# Substitutions in a nanobody directed at a YCII-related protein

The target is a YCII-related domain-containing protein from Rhodobacterales.

Target sequence: MIEKSIEIYYDVSTILHAPGGDLLAALEFRNDALEVIDAALEDAGAGEWEGAEIGTDPLTGAPEVNFGFAVDDFDLAEAIVRAAVADTPYVGIREIRRSEQGAPHYA

Starting nanobody, numbered sequentially: EVQLVESGGGLVQPGGSLRLSCAASGGSISSYVIGWFRQAPGKEREFVAAILRRGGNPAYADSVKGRFTISADNSKNTAYLQMNSLKPEDTAVYYCAKLANRGKNDWGQGTLVTVSS

Predicted starting complex, target first:
């Protein structure tokens, strides 16, 4: 079975406006953004939370936060996400990355 | 159990407008996320727009953003899709759906929109 997911990325420097970033503030931002997005996706039956991370962008080394959802319809899920964060402090999404696993995931 | 009936489809010239209606019975539309989808001949059904239960910003597919507007009138228990600046590629059967939170969506029978010179 092919499993679809989206991963939502924010740059820490963009959300914190501080050199090096405040780790606690980045985690709080990530968790608050996740809560808003998760509630919207759950309300529409459009996604299920898979996890959250904090780290660095492998291309630039810049700090980032991200979290992901299992989805059935990429276009619906992305549209819900962008609508949910509009007019909130969480509008600064750097990227929504689509992913599919090729081979069946289950035994 | 909510039942949905679409109406308002028809033939329109490019650049024209139509308003689709999705009348609900057996439950209040304000209790559900209502979505519009469309299916052109030979293509898979695709998402168009959705409106969340308690207001909030409606969600739109990129291909219709700025041209289509989804809304609801709770007193009439009806959702609407206002389609402006129509293009031939908007030709499709349009479906209204209650977006299911653990199951499959409940679909109407569809209404045909044809955009042609």
């Amino acid at each position: 079975m092919i499993e679809k997911s989206i991963e939502i990325y924010y740059d820490v420097s963009t959300i914190l406006h501080a050199p090096g970033g405040d780790l606690l503030a980045a985690l709080e931002f990530r968790n608050d953004a996740l809560e808003v997005i998760d509630a919207a996706l759950e309300d529409a039956g459009a996604g299920e939370w898979e996890g959250a991370e904090i780290g660095t962008d492998p291309l630039t080394g810049a700090p980032e936060v991200n979290f992901g959802f299992a989805v059935d319809d990429f276009d619906l899920a992305e549209a819900i996400v962008r609508a949910a964060v509009a007019d909130t402090p969480y509008v600064g999404i750097r990227e929504i990355r689509r992913s599919e696993q090729g081979a069946p995931h289950y035994a | 159990e909510v039942q949905l009936v679409e109406s308002g489809g028809g033939l329109v010239q490019p650049g024209g407008s139509l308003r689709l209606s999705c009348a609900a019975s057996g439950g209040s539309i304000s209790s559900y996320v209502i979505g519009w989808f469309r299916q052109a001949p030979g293509k898979e059904r695709e998402f168009v727009a959705a409106i969340l239960r308690r207001g909030g910003n409606p969600a739109y597919a990129d291909s219709v953003k700025g041209r289509f507007t989804i809304s609801a009138d709770n007193s009439k228990n009806t959702a609407y899709l206002q389609m402006n600046s129509l293009k031939p590629e908007d030709t499709a059967v349009y479906y209204c759906a209650k977006l299911a939170n653990r199951g499959k969506n409940d679909w109407g029978q569809g209404t045909l929109v044809t955009v042609s010179s």

Every structure and binding outcome here comes from computation, not measurement.

1. The first trial changes the nanobody's leucine 99 to tyrosine and alanine 100 to asparagine, both in CDR3. Leu99 rests against target Ala44 and Leu76, while Ala100 grazes Ala44 and Gly45. The variant is predicted to bind the target far worse. No reliable pose emerges; crowding is plausible, but neither substitution can be singled out.

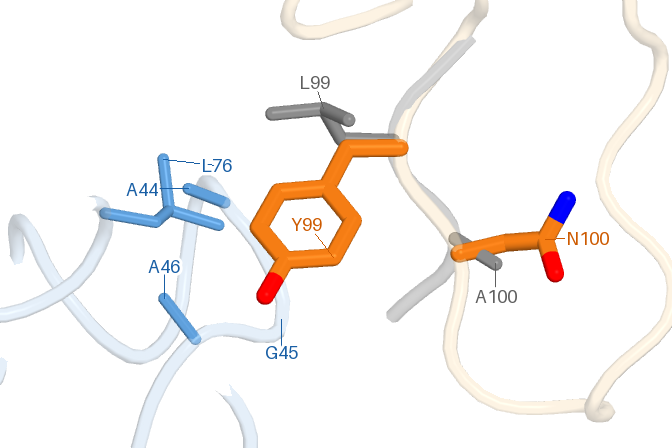
Leucine 99 to tyrosine and alanine 100 to asparagine, overlaid on the earlier pose near Ala44, Gly45 and Leu76, with old side chains gray, new ones orange and target residues blue. The close-ups each come from a single predicted structure, whose polar contacts are dashed; a bond that most other predictions lack is treated as absent in the text.

2. Valine 33 to isoleucine, in CDR1, accompanies alanine 59 to leucine, in CDR2. Val33 contacts target Asp43 and Ala44, and Ala59 contacts target Ala79 and Ile80. Predicted binding falls far behind that of the parent sequence, the best design so far. The pose is uncertain, and either larger side chain might obstruct a target helix.

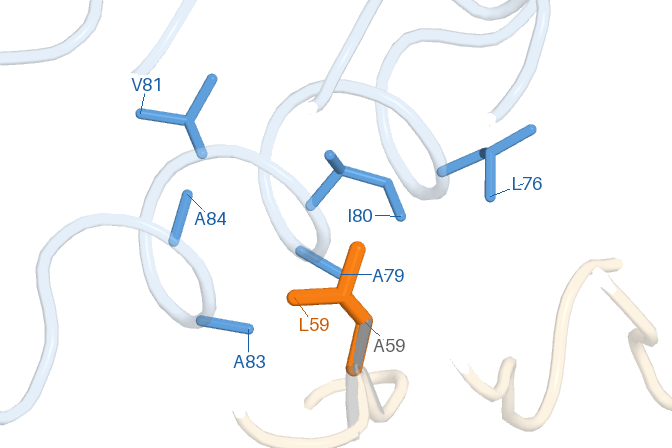
Alanine 59 to leucine, overlaid on the earlier pose near target Ala79 and Ile80.

3. Leucine 99 to valine shortens the side chain touching target Ala44 and Leu76. The prediction is that binding is down. The model finds no dependable arrangement, perhaps because valine lacks the reach to fill this nonpolar site.

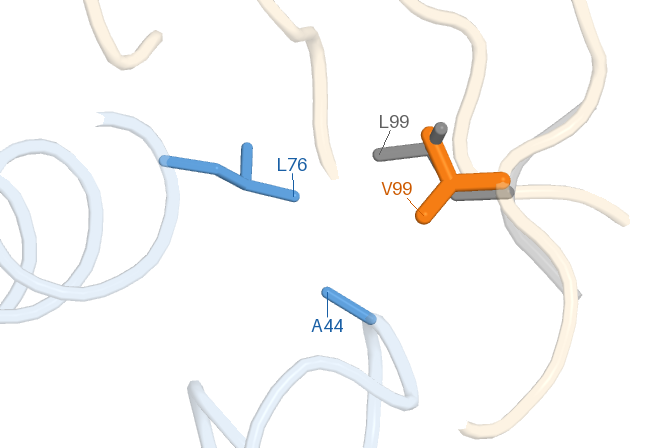
Leucine 99 to valine, with target Ala44 and Leu76.

4. Valine 33 to leucine is paired with leucine 99 to tyrosine. Both original residues contact target Ala44, with Val33 also meeting Asp43 and Leu99 meeting Leu76. In the model, this variant binds far worse. Its placement is unresolved, and the added bulk around Ala44 may be responsible.

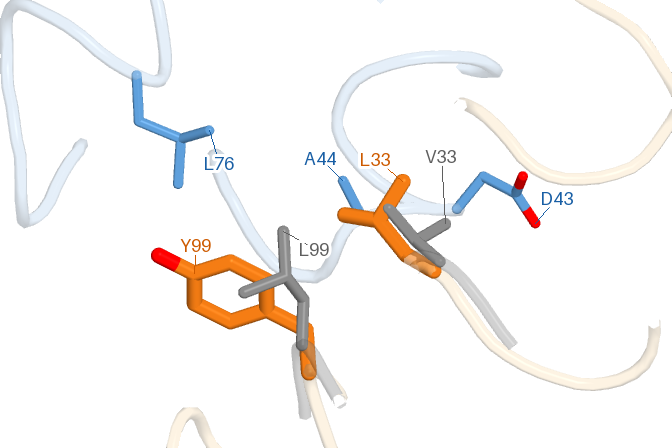
Valine 33 to leucine and leucine 99 to tyrosine, overlaid on the earlier pose near target Asp43, Ala44 and Leu76.

5. Valine 33 to threonine alters the contact with target Asp43 and Ala44. Computed binding surpasses that of the parent sequence, and the substitution is carried forward. Thr33 still packs against Ala44 and hydrogen-bonds to the Asp43 backbone, while nanobody Arg54 gains contact with Asp43. Threonine probably succeeds by offering a hydroxyl within a valine-like shape.

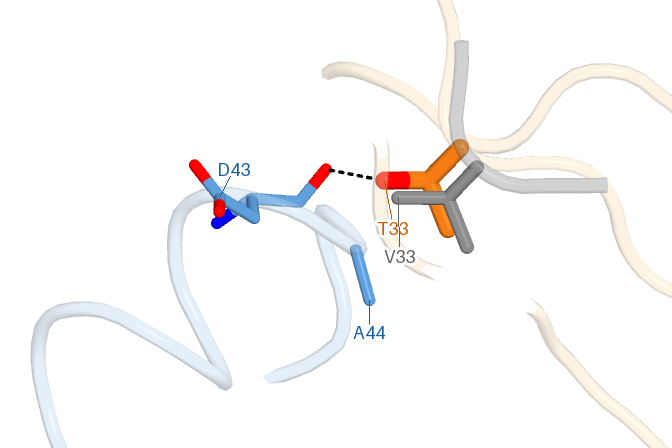
Valine 33 to threonine, with target Asp43 and Ala44.

6. Leucine 52 to tryptophan replaces a CDR2 residue that lightly brushes target Ala40, Asp43, Ala44 and Ile80. Here the prediction is that binding is sharply down. No credible pose results, suggesting that the space between the target helices cannot take an indole ring.

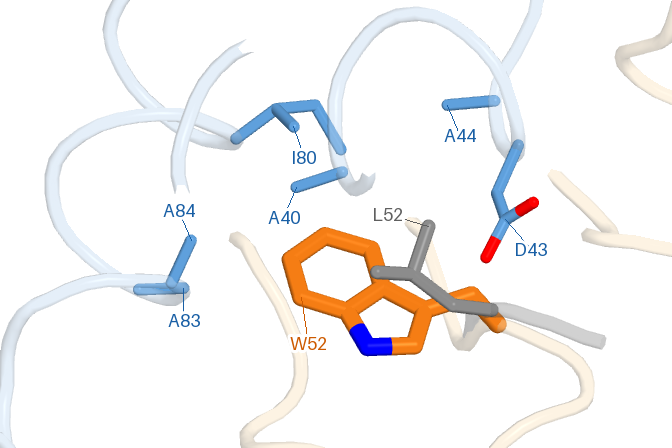
Leucine 52 to tryptophan, with target Ala40, Asp43, Ala44 and Ile80.

7. Alanine 59 to arginine exchanges the methyl group lying against target Ala79 and Ile80. The variant is expected to bind far worse. The complex cannot be placed with confidence; a long, charged side chain probably suits this close nonpolar contact poorly.

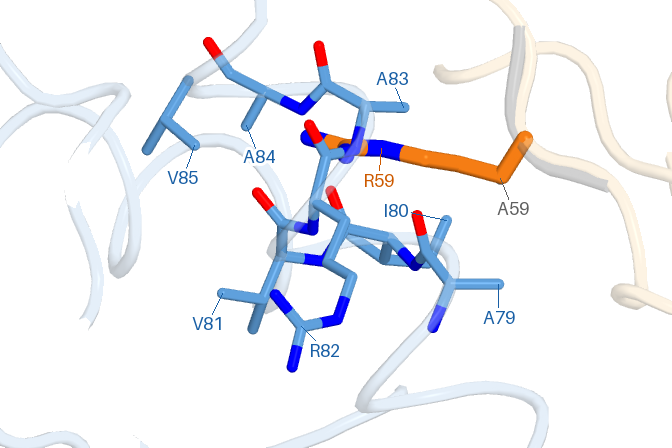
Alanine 59 to arginine, overlaid on the earlier pose near target Ala79, Ile80 and Ala83.

8. Leucine 99 to phenylalanine alters the nonpolar contact with target Ala44 and Leu76. Modelled binding trails that of the parent sequence by a wide margin. The pose is again unreliable. Since valine also fares poorly, the site appears to need leucine's shape as well as its hydrophobicity.

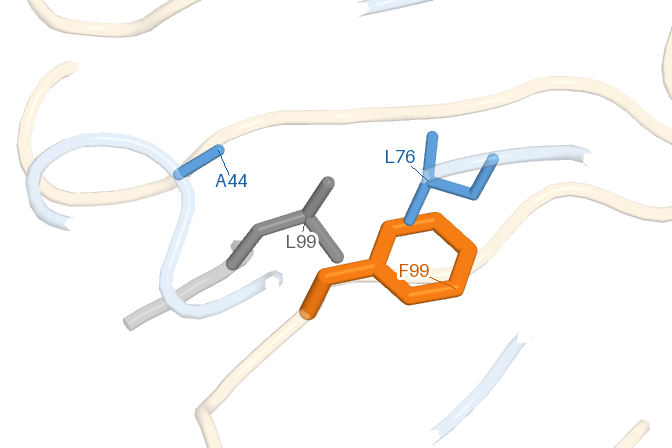
Leucine 99 to phenylalanine, with target Ala44 and Leu76.

9. Asparagine 105 to tyrosine changes a CDR3 residue with no persistent target contact. Predicted binding is up, and the variant becomes the parent sequence. Tyr105 hydrogen-bonds to the backbone of target Ala44 and Gly45 and packs against Leu76. Its ring probably covers the leucine while carrying the hydroxyl to the exposed backbone where a helix ends.

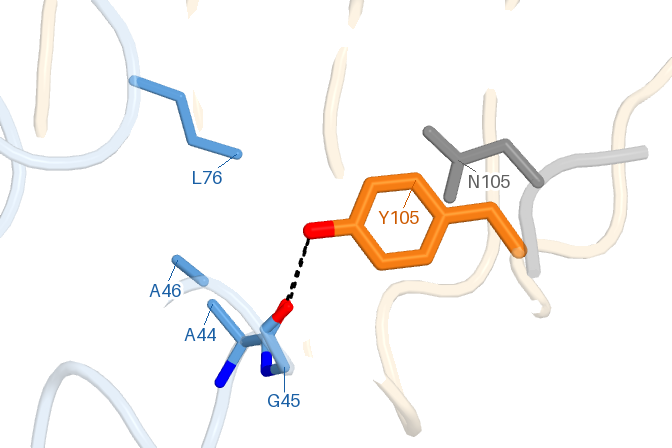
Asparagine 105 to tyrosine, with target Ala44, Gly45 and Leu76.

10. Leucine 52 to phenylalanine replaces a side chain now resting on target Ala40. The variant is predicted to bind worse. Phe52 contacts target Ile80 instead. Together with the tryptophan result, this suggests that aromatic rings fit less well than leucine between the helices.

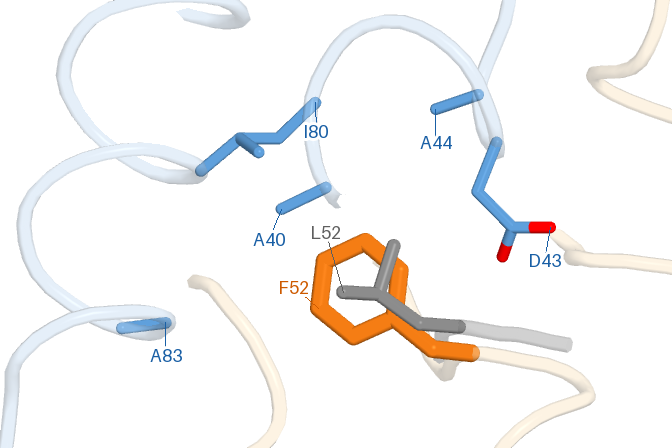
Leucine 52 to phenylalanine, with target Ala40 and Ile80.

11. Asparagine 101 to leucine and tyrosine 105 to methionine are combined in CDR3. Asn101 only skims target Gly45, whereas Tyr105 bonds to the Ala44 and Gly45 backbone and covers Leu76. Computed binding trails that of the parent sequence. Leu101 forms a main-chain hydrogen bond with Gly45 and contacts Gly45, Gly47, Glu48, Val71 and Asp72, but Met105 holds no lasting contact. Nanobody Arg54 and Arg102 gain backbone hydrogen bonds to Asp43 and Asp72 respectively, although Arg102 stops packing against Gly45 and Ala70. Losing the tyrosine may outweigh the gains, but the effects are not separated.

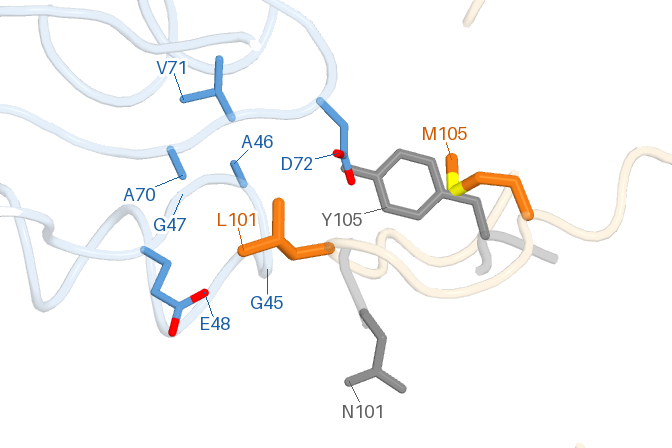
Asparagine 101 to leucine and tyrosine 105 to methionine, with the earlier nanobody overlaid on the new pose near target Gly45, Glu48 and Asp72.

12. Asparagine 57 to aspartate changes a CDR2 residue that packs against target Ala83 and hydrogen-bonds to its backbone. The computed verdict is that binding is steeply down. No trustworthy pose remains. Aspartate lacks the amide's hydrogen-bond donor, and its charge may be repelled by nearby target Asp87.

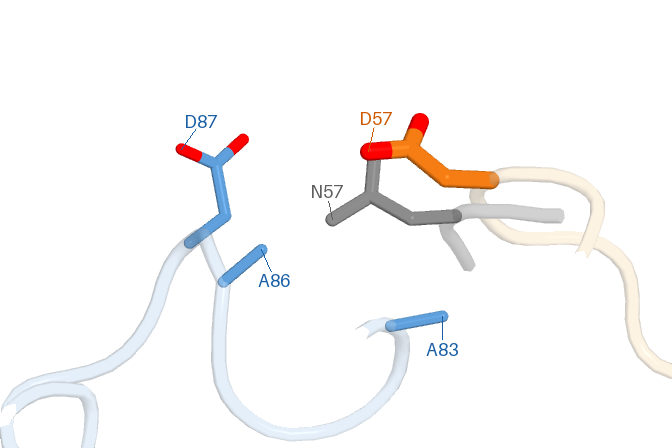
Asparagine 57 to aspartate, with target Ala83 and Asp87.

13. Asparagine 101 to arginine replaces a residue in glancing contact with target Gly45. The variant is predicted to bind about as well, and the parent sequence is retained. Arg101 likewise only grazes Gly45, while nanobody Arg53 picks up packing against Asp43. The added charge apparently finds no partner, even on this acidic target.

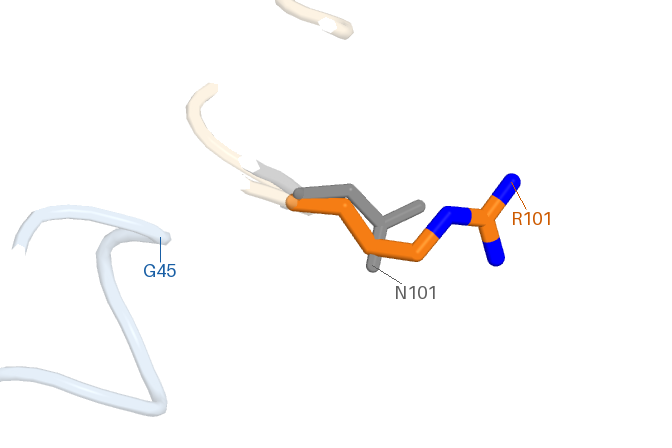
Asparagine 101 to arginine, with target Gly45.

14. Alanine 59 to phenylalanine enlarges the residue facing target Ala79 and Ile80. Predicted binding lags far behind that of the parent sequence. No convincing pose is found. Every larger residue tried here, charged or nonpolar, accompanies a large decline, which points to limited room.

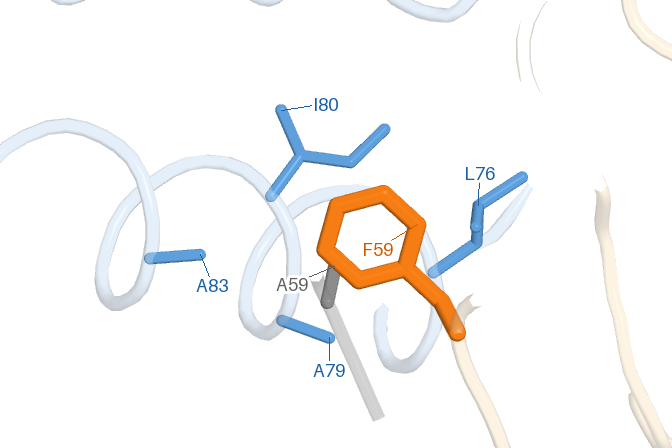
Alanine 59 to phenylalanine, with target Ala79 and Ile80.

15. Asparagine 57 to methionine accompanies arginine 102 to alanine. Asn57 bonds to the target Ala83 backbone; Arg102, in CDR3, forms salt bridges with target Glu48 and Asp72 and packs against Gly45, Ala70 and Asp72. The prediction is that binding is far down. The pose is indeterminate. Both substitutions remove polar groups that engage the target, so either could account for the decline.

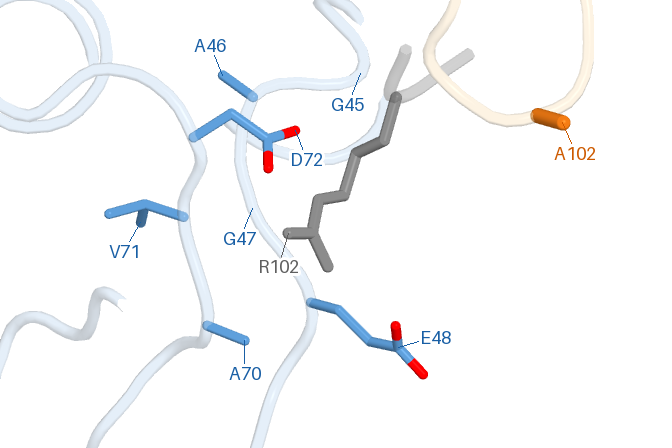
Arginine 102 to alanine, overlaid on the earlier pose near target Glu48 and Asp72.

16. Leucine 99 to valine returns, now in a parent sequence containing Thr33 and Tyr105, where Leu99 packs against target Ala44. The variant is expected to bind far worse. Val99 only brushes Ala44, Gly45 and Leu76, and nanobody Tyr105 loses its Gly45 hydrogen bond and Leu76 packing. Leucine may therefore both fill the site and help position the tyrosine.

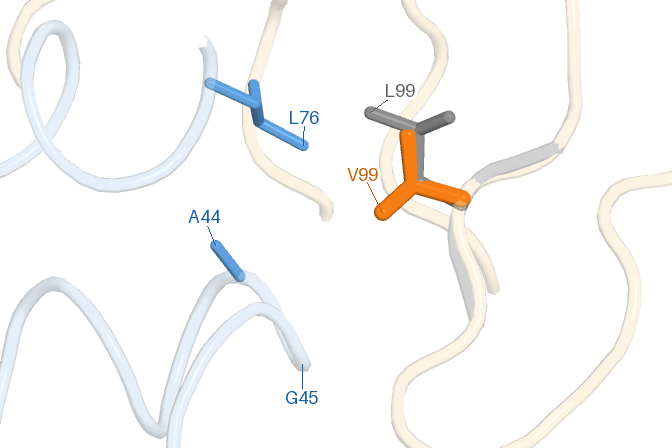
Leucine 99 to valine, with the earlier nanobody overlaid on the new pose near target Ala44, Gly45 and Leu76.

17. Glycine 55 to asparagine, in CDR2, is paired with alanine 100 to glycine. Gly55 has no stable target contact, and Ala100 skims target Glu42, Ala44 and Gly45. Modelled binding surpasses that of the parent sequence, and both substitutions are kept. Asn55 hydrogen-bonds to the Ala83 backbone, and Gly100 makes a main-chain hydrogen bond with Asp43. Nanobody Leu52 gains packing against Ile80, Ala83 and Ala84, while Ala59 loses Ile80 and Arg102 loses Ala70. The new amide and a closer approach by glycine could both contribute, but neither is tested alone.

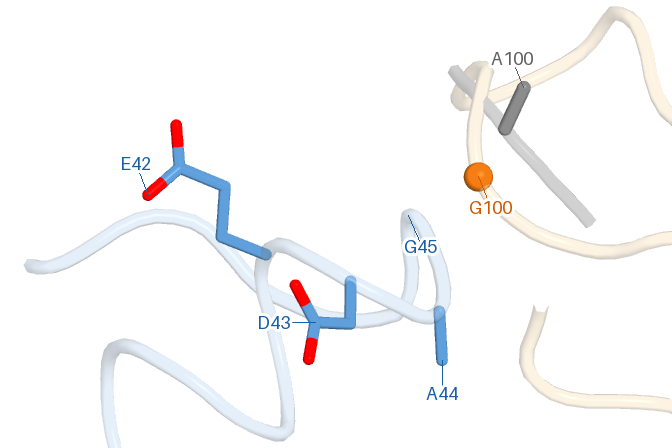
Alanine 100 to glycine, with target Glu42, Asp43, Ala44 and Gly45.

18. Arginine 54 to glutamate and asparagine 57 to tyrosine are combined in CDR2. Arg54 packs against target Ala39 and Asp43 and forms a salt bridge with the latter, while Asn57 bonds to the Ala83 backbone. Predicted binding is down. Glu54 still touches Asp43, bringing like charges together. Tyr57 trades Ala83 for packing against Ala86 and Asp87 and a hydrogen bond to Asp87, and nanobody Thr33 loses contact with Ala44. Repulsion and the lost backbone bond are both plausible causes.

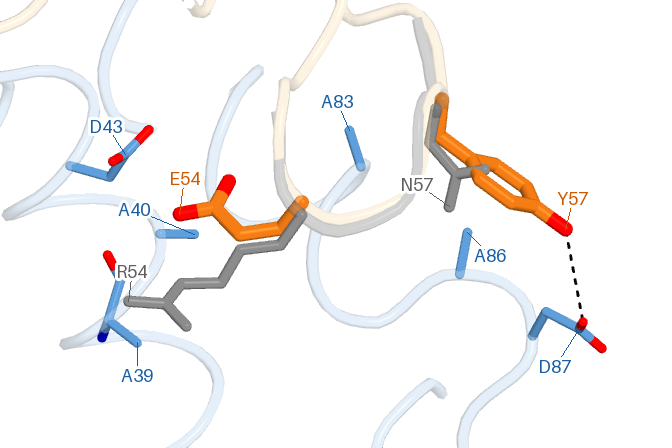
Arginine 54 to glutamate and asparagine 57 to tyrosine, with target Ala39, Asp43, Ala83 and Asp87.

The best design overall is that of trial 17, carrying valine 33 to threonine, glycine 55 to asparagine, alanine 100 to glycine and asparagine 105 to tyrosine. Its interface is modelled with confidence, and it is predicted to bind far better than the starting nanobody.

Final sequence: EVQLVESGGGLVQPGGSLRLSCAASGGSISSYTIGWFRQAPGKEREFVAAILRRNGNPAYADSVKGRFTISADNSKNTAYLQMNSLKPEDTAVYYCAKLGNRGKYDWGQGTLVTVSS

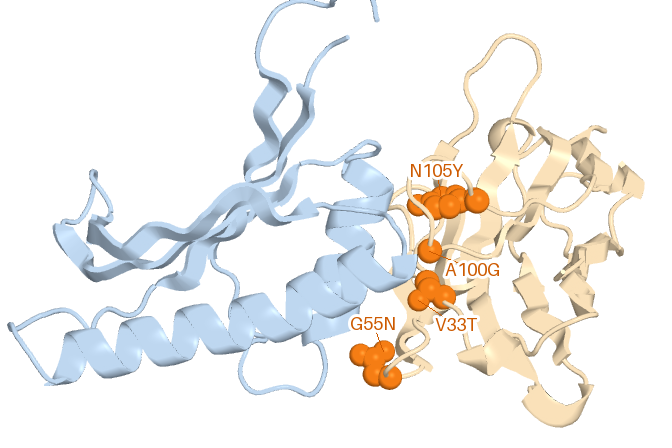
The final complex, with the target pale blue, the nanobody pale orange and side chains that differ from the start as orange spheres.

The predictions favor a binder that fits closely against the target's alanine-rich helices. The nonpolar contacts come from nanobody Leu99 on Ala44, Leu52 on Ile80, Ala83 and Ala84, a small Ala59 on Ala79, and the unvaried framework Phe47 on Asp75, Leu76 and Ala79.

They also favor hydrogen bonds to exposed target backbone, made by nanobody Tyr105 at Ala44 and Gly45, Asn55 and Asn57 at Ala83, and Gly100 at Asp43. Threonine is preferred at position 33, although its own backbone bond is absent from the final model. Positive charge appears useful where it has a partner, as nanobody Arg53 and Arg54 do in Asp43, and Arg102 does in Glu48 and Asp72.

The predictions disfavor aromatic rings at nanobody positions 52 and 99, valine at 99, added bulk at 59, and negative charge at 57 and probably 54.